# Side-chain requirements of a minibinder against a *Desulfomonile tiedjei* cofactor biosynthesis protein

The surface covered by the binder was a patch of loops on the dinitrogenase iron-molybdenum cofactor biosynthesis domain-containing protein of *Desulfomonile tiedjei*. It combined nonpolar side chains with an arginine and several acidic residues.

Target sequence: MNVKRVLVPLLGDDVAPRFDLAPEALIATVDSEGRVAFEKSIVLPQASAETLCRLIMSEKIDMVICCAIEEEYYQYLAWKKIHVVDSVIGPFDRVLDKLSTGSISSGEVLLDD

Starting minibinder, 72 residues: MFWKKLKGDFDIMTYIAEFLLSLKSRPIEDLEADLEELEEMKDEDLSEKAKKILKKLIKIVKKRIKKKKKKQ

A model of the two together, with the target as the first chain:
């Protein structure tokens, strides 16, 4: 059974508005039964798309949930067979909750109100 | 708001995300002005993805304005 590894670029408690400027990344796992667990968060040595892409590869990430991402990085991750769910807005706990109840789609606004 | 300077979906998404994350701290007067500008933004040649998200943003801003008026 394969556990899926999900990365969420963060700014504070929220999905980072820009993939290329995220100072931190959250990694979570989804098991074969769909249960989602926080694994760790990593402070990036540089807030850059290049650094984040290197982390994504070294951590063997299967899915990235982010907000704004430049086309070149989107295409790079897709070429590497990494599922990118873009244009997601909200705090990371709402992202993990949404993921645990089913799937999360590009363009989700996960804010109360 | 300088939405006319936004150069495509990436810039629009950045703007929308940063705006939505700041909503709790914005005074009601700023939200009312923001709503007016967001309504004008509807008339621009936006991608379908941007149109959907703008529609959600406008709805959220209207709801926030309503809430703040009730708490006064």
């Amino acid at each position: 059974m394969n556990v899926k590894r999900v990365l969420v670029p963060l700014l504070g408690d929220d999905v980072a508005p820009r993939f290329d400027l995220a100072p931190e990344a959250l990694i979570a796992t989804v098991d074969s039964e769909g249960r989602v667990a926080f694994e760790k968060s990593i402070v990036l040595p540089q807030a850059s798309a290049e650094t984040l892409c290197r982390l994504i590869m070294s951590e063997k990430i299967d899915m990235v949930i982010c907000c704004a991402i430049e086309e070149e990085y989107y295409q790079y991750l897709a070429w590497k067979k990494i599922h990118v769910v873009d244009s997601v807005i909200g705090p990371f706990d709402r992202v993990l909750d949404k993921l645990s109840t089913g799937s999360i789609s590009s363009g989700e606004v996960l804010l109360d109100d | 708001m300088f939405w006319k300077k936004l150069k495509g979906d990436f810039d629009i998404m950045t703007y929308i995300a940063e705006f939505l994350l700041s909503l709790k701290s914005r005074p009601i007067e700023d939200l009312e002005a923001d709503l007016e500008e967001l309504e004008e933004m509807k008339d621009e040649d936006l991608s379908e993805k941007a149109k959907k998200i703008l529609k959600k943003l406008i709805k959220i801003v209207k709801k926030r304005i309503k809430k703040k008026k009730k708490k006064q």

All structures were computed models, and the binding outcomes drawn from them were predictions rather than measurements.

Initially, binder helix 1 lay across target P17, R18, A68 and I89, while helix 3 ran from target D86 past G107 and V109 to D113. A script chose the mutations, applying each set to the current lead, the best design up to that point.

## The middle of helix 1 and the end of helix 3

The first design, I16V, shortened a binder residue that only grazed target I89. Predicted affinity was essentially unchanged, and the starting sequence remained the lead. Valine kept the same marginal contact, suggesting that the missing methyl group had contributed little.

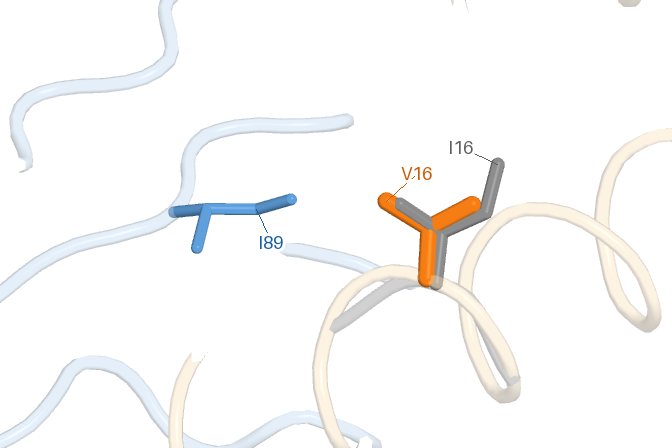
I16V beside target I89, with the old side chain in gray, the new one in orange and the target residue in blue. In every panel, a dashed line is a polar contact in that particular model; the text follows the consensus of the predictions, so the two can differ.

A17Q enlarged a binder alanine that rested against target P17 and I89. The mutation was predicted to be harmful and was dropped. No reliable pose emerged, but a long polar side chain plausibly fitted poorly between these nonpolar residues.

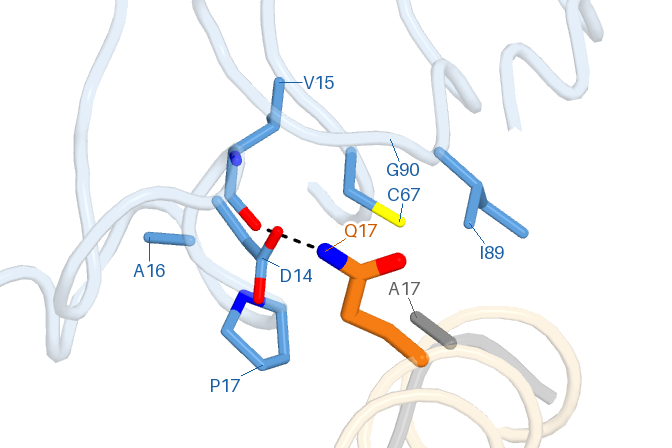
A17Q among target residues including P17, C67 and I89.

E18Q+K67D altered binder E18, which lay against target P17, and K67, which brushed target D113. The pair was predicted to be harmless but was not retained. Glutamine preserved the proline contact and aspartate found no steady partner, so neither original charge appeared important.

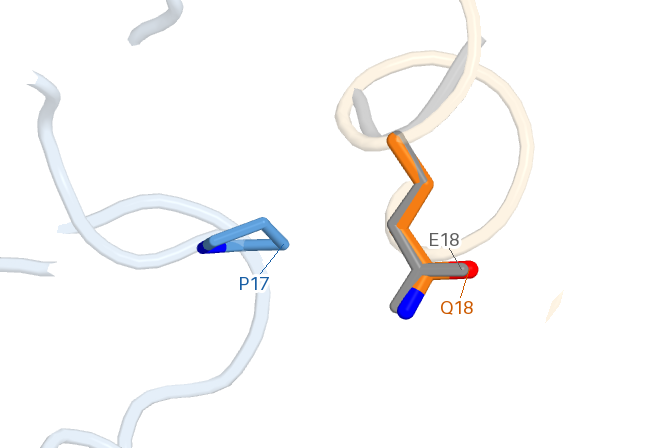
E18Q next to target P17.

K67R exchanged the lysine at the fringe of target D113 for another positive residue. The calculation showed no clear preference, and the lead stood. Arginine remained peripheral, which probably explained the indifference, although binder K49 gained a hydrogen bond to target S87.

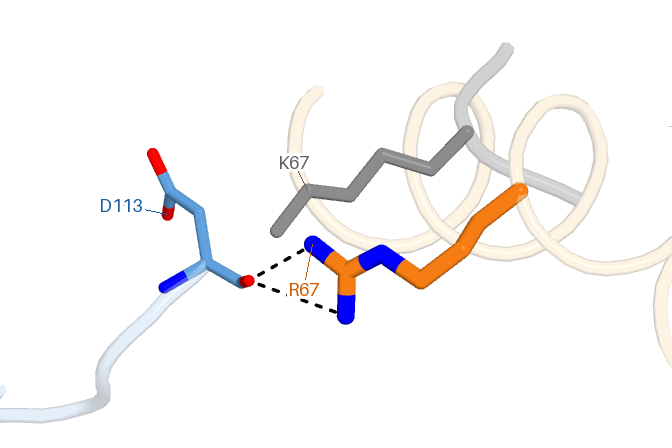
K67R near target D113.

I16L replaced the isoleucine skimming target I89 with its isomer. Predicted affinity rose sharply, and this design became the current lead. Leucine itself made no steady target contact, but binder L20 now met target V109, and binder L21 and I53 reached target I89 as binder M13 left it. The effect was probably indirect: leucine suits a helix better than β-branched isoleucine or valine and may have adjusted how the helices packed.

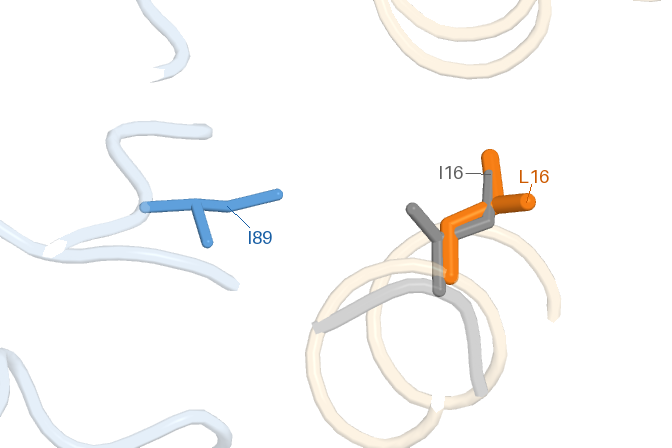
I16L shown with target I89.

## Both helices around the target's D86–I89 loop

M13H placed a histidine where binder methionine had contacted target A68 and S87. The calculation strongly disfavored it, and it was discarded. The complex could not be modeled with confidence; a rigid, polar ring may have been unable to occupy the space used by a flexible, nonpolar chain.

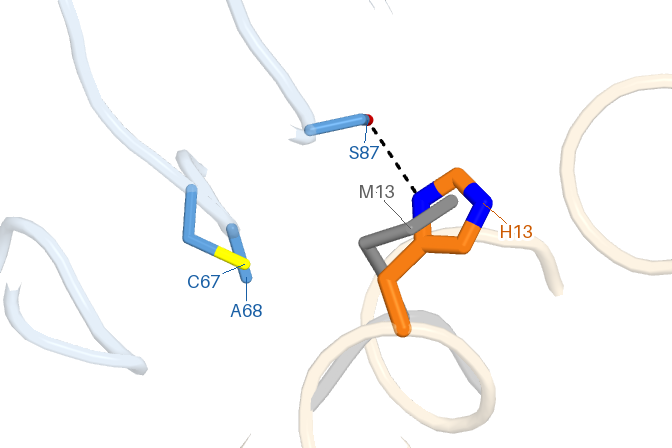
M13H with target C67, A68 and S87.

L21S+K52L changed binder L21, seated against target D14, P17 and I89, and K52, which lightly touched target S106 and G107. This design was predicted to bind much worse than the lead. Serine retained only a faint contact with target D14, and the new leucine had no stable partner. Lost nonpolar packing at position 21 was the likelier cause, though the mutations were not separated.

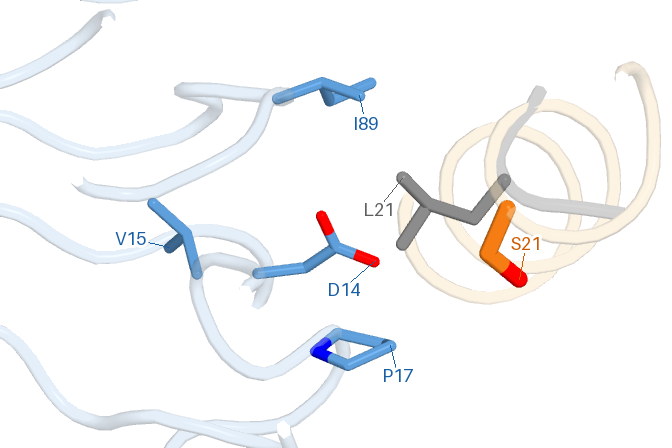
L21S facing target D14, P17 and I89.

K49F substituted an aromatic ring for the binder lysine that formed a salt bridge with target D86. Predicted affinity fell steeply, and the lead was unchanged. Phenylalanine settled against target S87 and G107, while the contacts gained with I16L disappeared and binder M13 returned to target I89. The ring may therefore have shifted the wider interface.

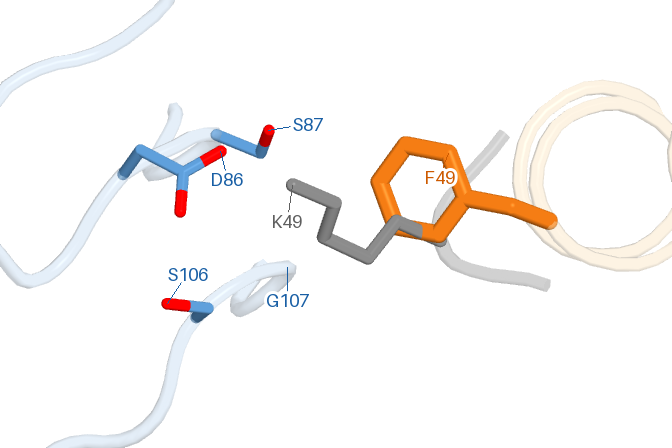
K49F beside target D86, S87, S106 and G107.

K49E reversed the charge of the same partner of target D86. It was predicted to be harmful and was set aside. Glutamate lay against target S87, S106 and G107, close enough to D86 that repulsion was a likely cost.

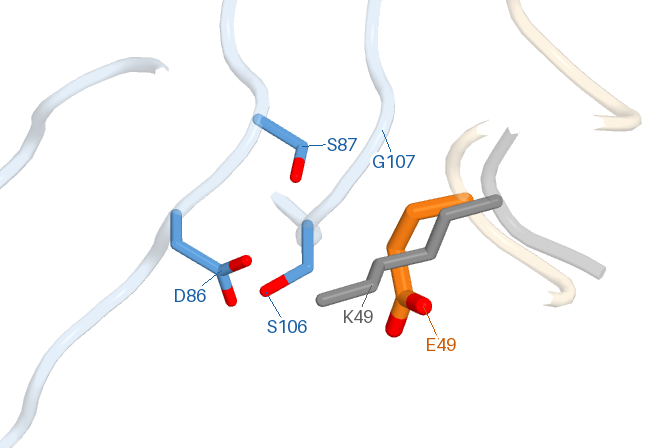
K49E with target D86, S87, S106 and G107.

K49V offered target D86 a small neutral side chain in place of the bridging lysine. Predicted binding held about level, and the lead kept its lysine. Valine scarcely reached target S87 and G107, and binder M13 gained contact with target C67. The salt bridge thus seemed dispensable, pointing to bulk and negative charge as the liabilities of the other two substitutions.

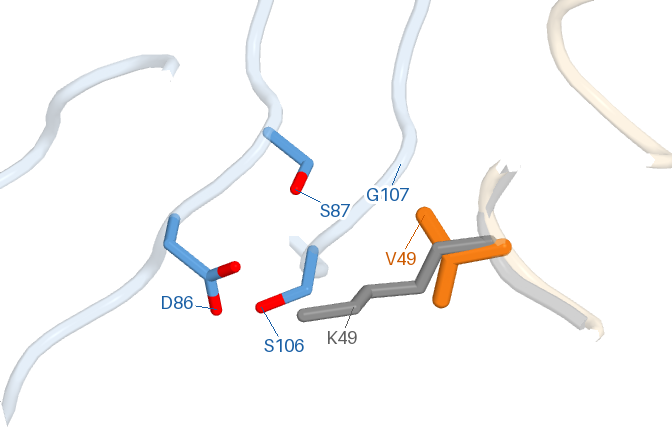
K49V near target D86, S87, S106 and G107.

## The helix 1 face from target E70 to D14

F10A+M13I removed a binder ring spanning target R18, A68, I69 and E70 and replaced the methionine on target A68 and S87. The calculation favored the pair, which became the current lead. Alanine touched only target E70, while isoleucine kept both of methionine's partners. Binder D11 gained a salt bridge to target R18, although it also approached the like-charged E70. Binder K49 added packing against target D86, and binder L21 left target P17. Removing the ring may have freed the arginine to pair with D11, but neither mutation could be credited alone.

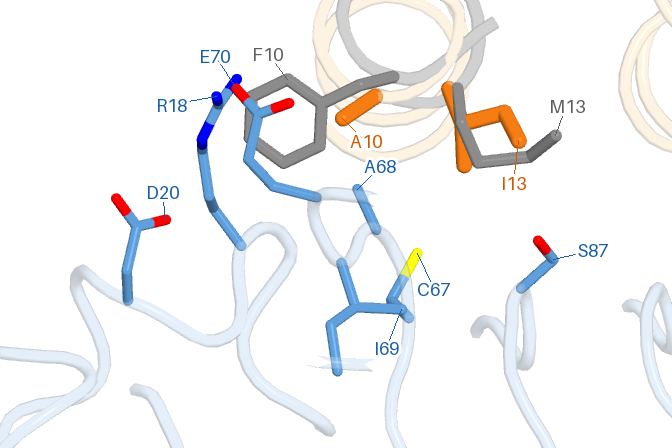
F10A+M13I among target residues including R18, A68, E70 and S87.

A10V+I53V enlarged the binder alanine on target E70 and shortened the isoleucine on target I89 and V109. Predicted affinity fell, so neither was kept. Binder V10 added target R18, V53 added target G107, and I13 reached target C67, while binder D11 no longer lay close to target E70. These apparently benign changes did not explain the result.

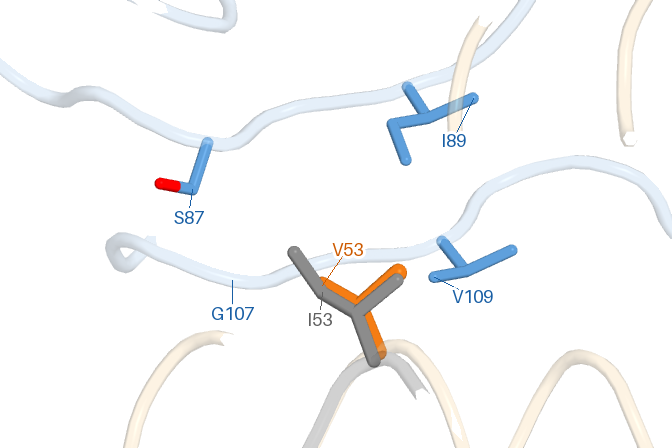
I53V with target S87, I89, G107 and V109.

A17P put proline in place of the binder alanine nestled against target P17 and I89. It was predicted to be very harmful and was rejected. No dependable pose was obtained. Proline lacks the backbone hydrogen needed for helical bonding and probably distorted helix 1.

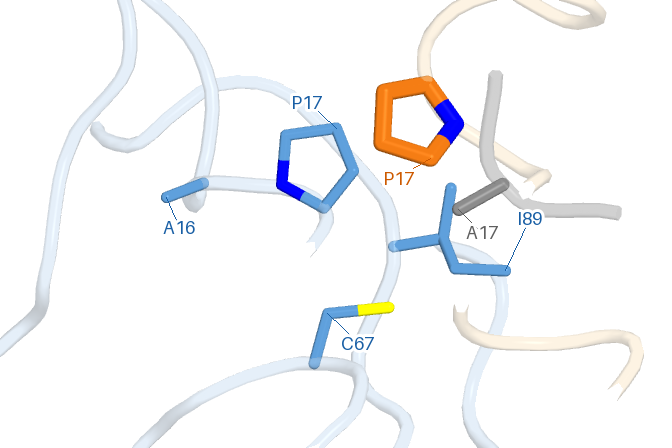
A17P laid onto the earlier design's pose, beside target A16, P17, C67 and I89.

A10V+L21I combined valine at the binder position touching target E70 with an isomer of the leucine on target D14 and I89. The design was predicted to bind worse, leaving the lead in place. Valine stayed on E70, isoleucine traded target I89 for P17, and binder I60 reached target L111. Losing I89 may have mattered, but A10V, shared with the earlier disfavored pair, could also have been responsible.

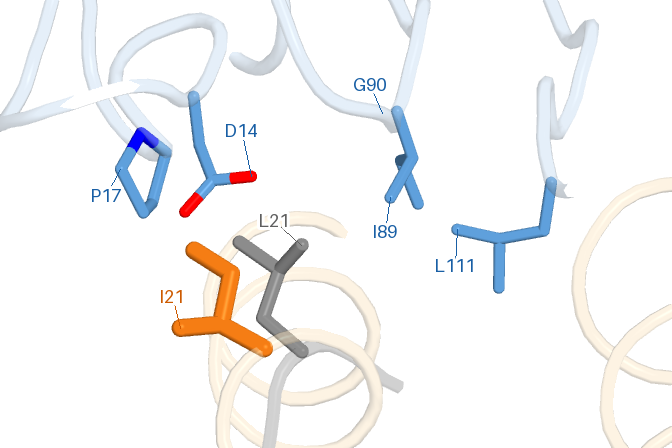
L21I amid target D14, P17, I89, G90 and L111.

L21F alone enlarged that leucine on target D14 and I89. The calculation disfavored it, and leucine stayed. The ring kept both partners and added target G90, while binder I53 gained target S87. The contacts gave no clear reason, although the site may have preferred leucine's shape.

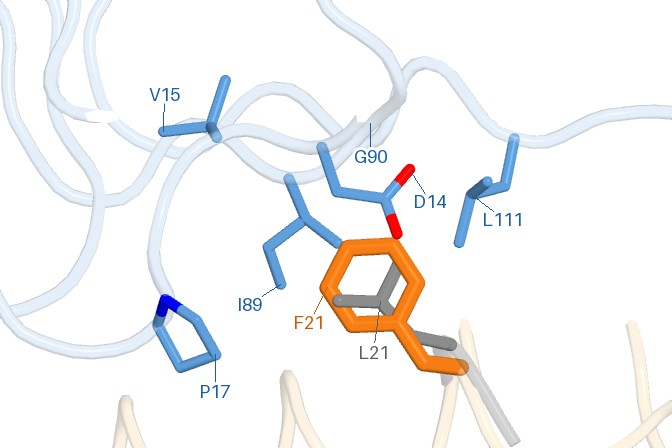
L21F with target residues including D14, I89 and G90.

## The target's acidic tail and the opposite edge

I60M changed a binder residue that had initially contacted target D113 but had no steady partner in the current lead. The mutation was predicted to be helpful and was carried forward. Methionine lightly touched target L111, D112 and D113, while binder K52 lost contact with target G107. Its longer reach may have suited the target's tail, although such faint contacts offered only a partial explanation.

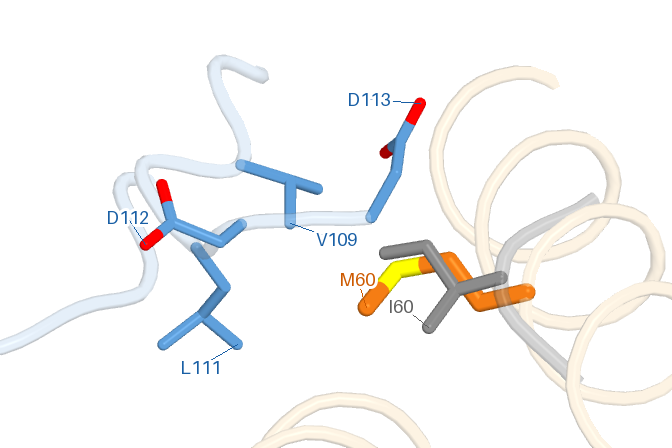
I60M alongside target V109, L111, D112 and D113.

I13Y+K56T altered binder I13, on target A68 and S87, and K56, which by then lay against target V109 and formed a salt bridge with D113. Predicted affinity dropped markedly, and the pair was discarded. Tyrosine added target C67 and a hydrogen bond to the S87 backbone, but threonine lost the bridge and hardly reached V109. Binder A10, A17 and L21 lost target E70, P17 and L111, respectively. The ring may have displaced helix 1, though its effect could not be separated from that of K56T.

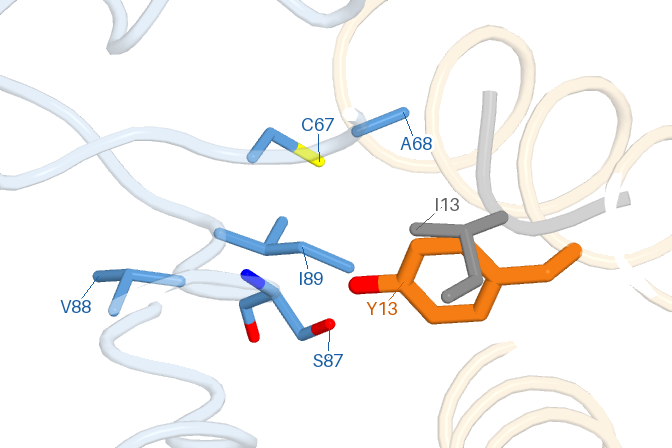
I13Y among target C67, A68, S87, V88 and I89.

D11E+K63Y lengthened the binder aspartate paired with target R18 near E70 and replaced the lysine resting on target D113. The combination was predicted to be harmless but did not displace the lead. Both new side chains only brushed those partners, and binder A17 lost target P17. The bridge to R18 therefore appeared nonessential, weakening it as an explanation for the F10A+M13I gain.

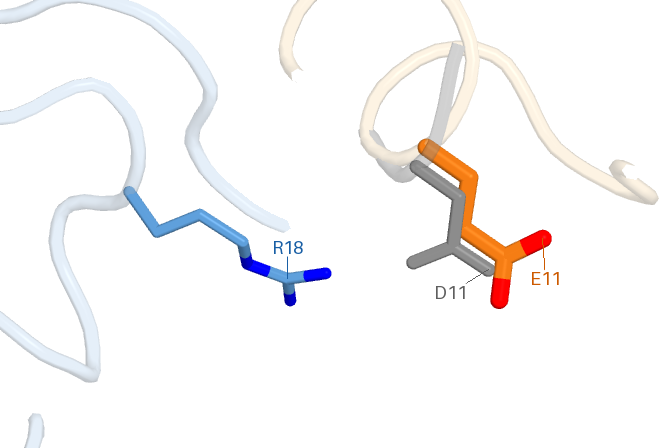
D11E beside target R18.

## The interface as a whole

The best design carried F10A+M13I+I16L+I60M. Its interface was modeled with confidence, and it was predicted to bind far better than the starting binder.

Final sequence: MFWKKLKGDADIITYLAEFLLSLKSRPIEDLEADLEELEEMKDEDLSEKAKKILKKLIKMVKKRIKKKKKKQ

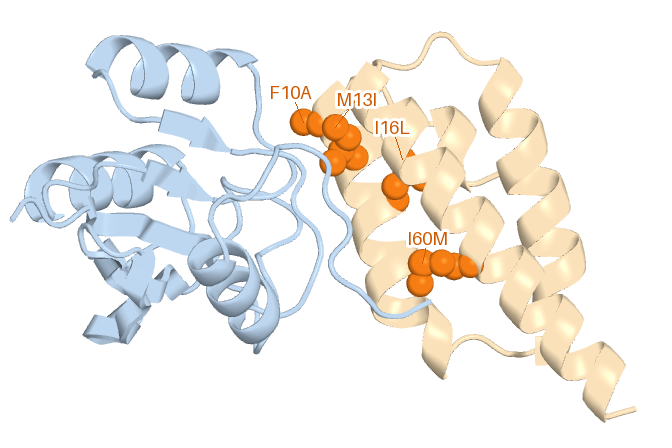
The final complex, with the target in pale blue, the binder in pale orange and the side chains that differ from the start as orange spheres.

The predictions favored a nonpolar center around target I89, supplied by binder A17, L20, L21 and I53. Among the residues tried, alanine was preferred at 17 and leucine at 21. Leucine at 16 gave the largest predicted gain, apparently by supporting this face indirectly. Near target A68 and E70, the calculation favored a small residue at 10 together with aliphatic isoleucine at 13, and beside the target's tail it favored flexible methionine at 60.

Binder D11, K49 and K56 formed the surrounding salt bridges, although the first two could be lost with little predicted cost. The predictions argued against glutamine or proline at 17, histidine at 13, phenylalanine at 21 or 49, and negative charge at 49 facing target D86. Valine at 10 or 53, tyrosine at 13, serine or isoleucine at 21 and threonine at 56 were also suspect, though tested only in pairs. Overall, the calculation appeared to reward a close fit of small and aliphatic side chains more than added bulk.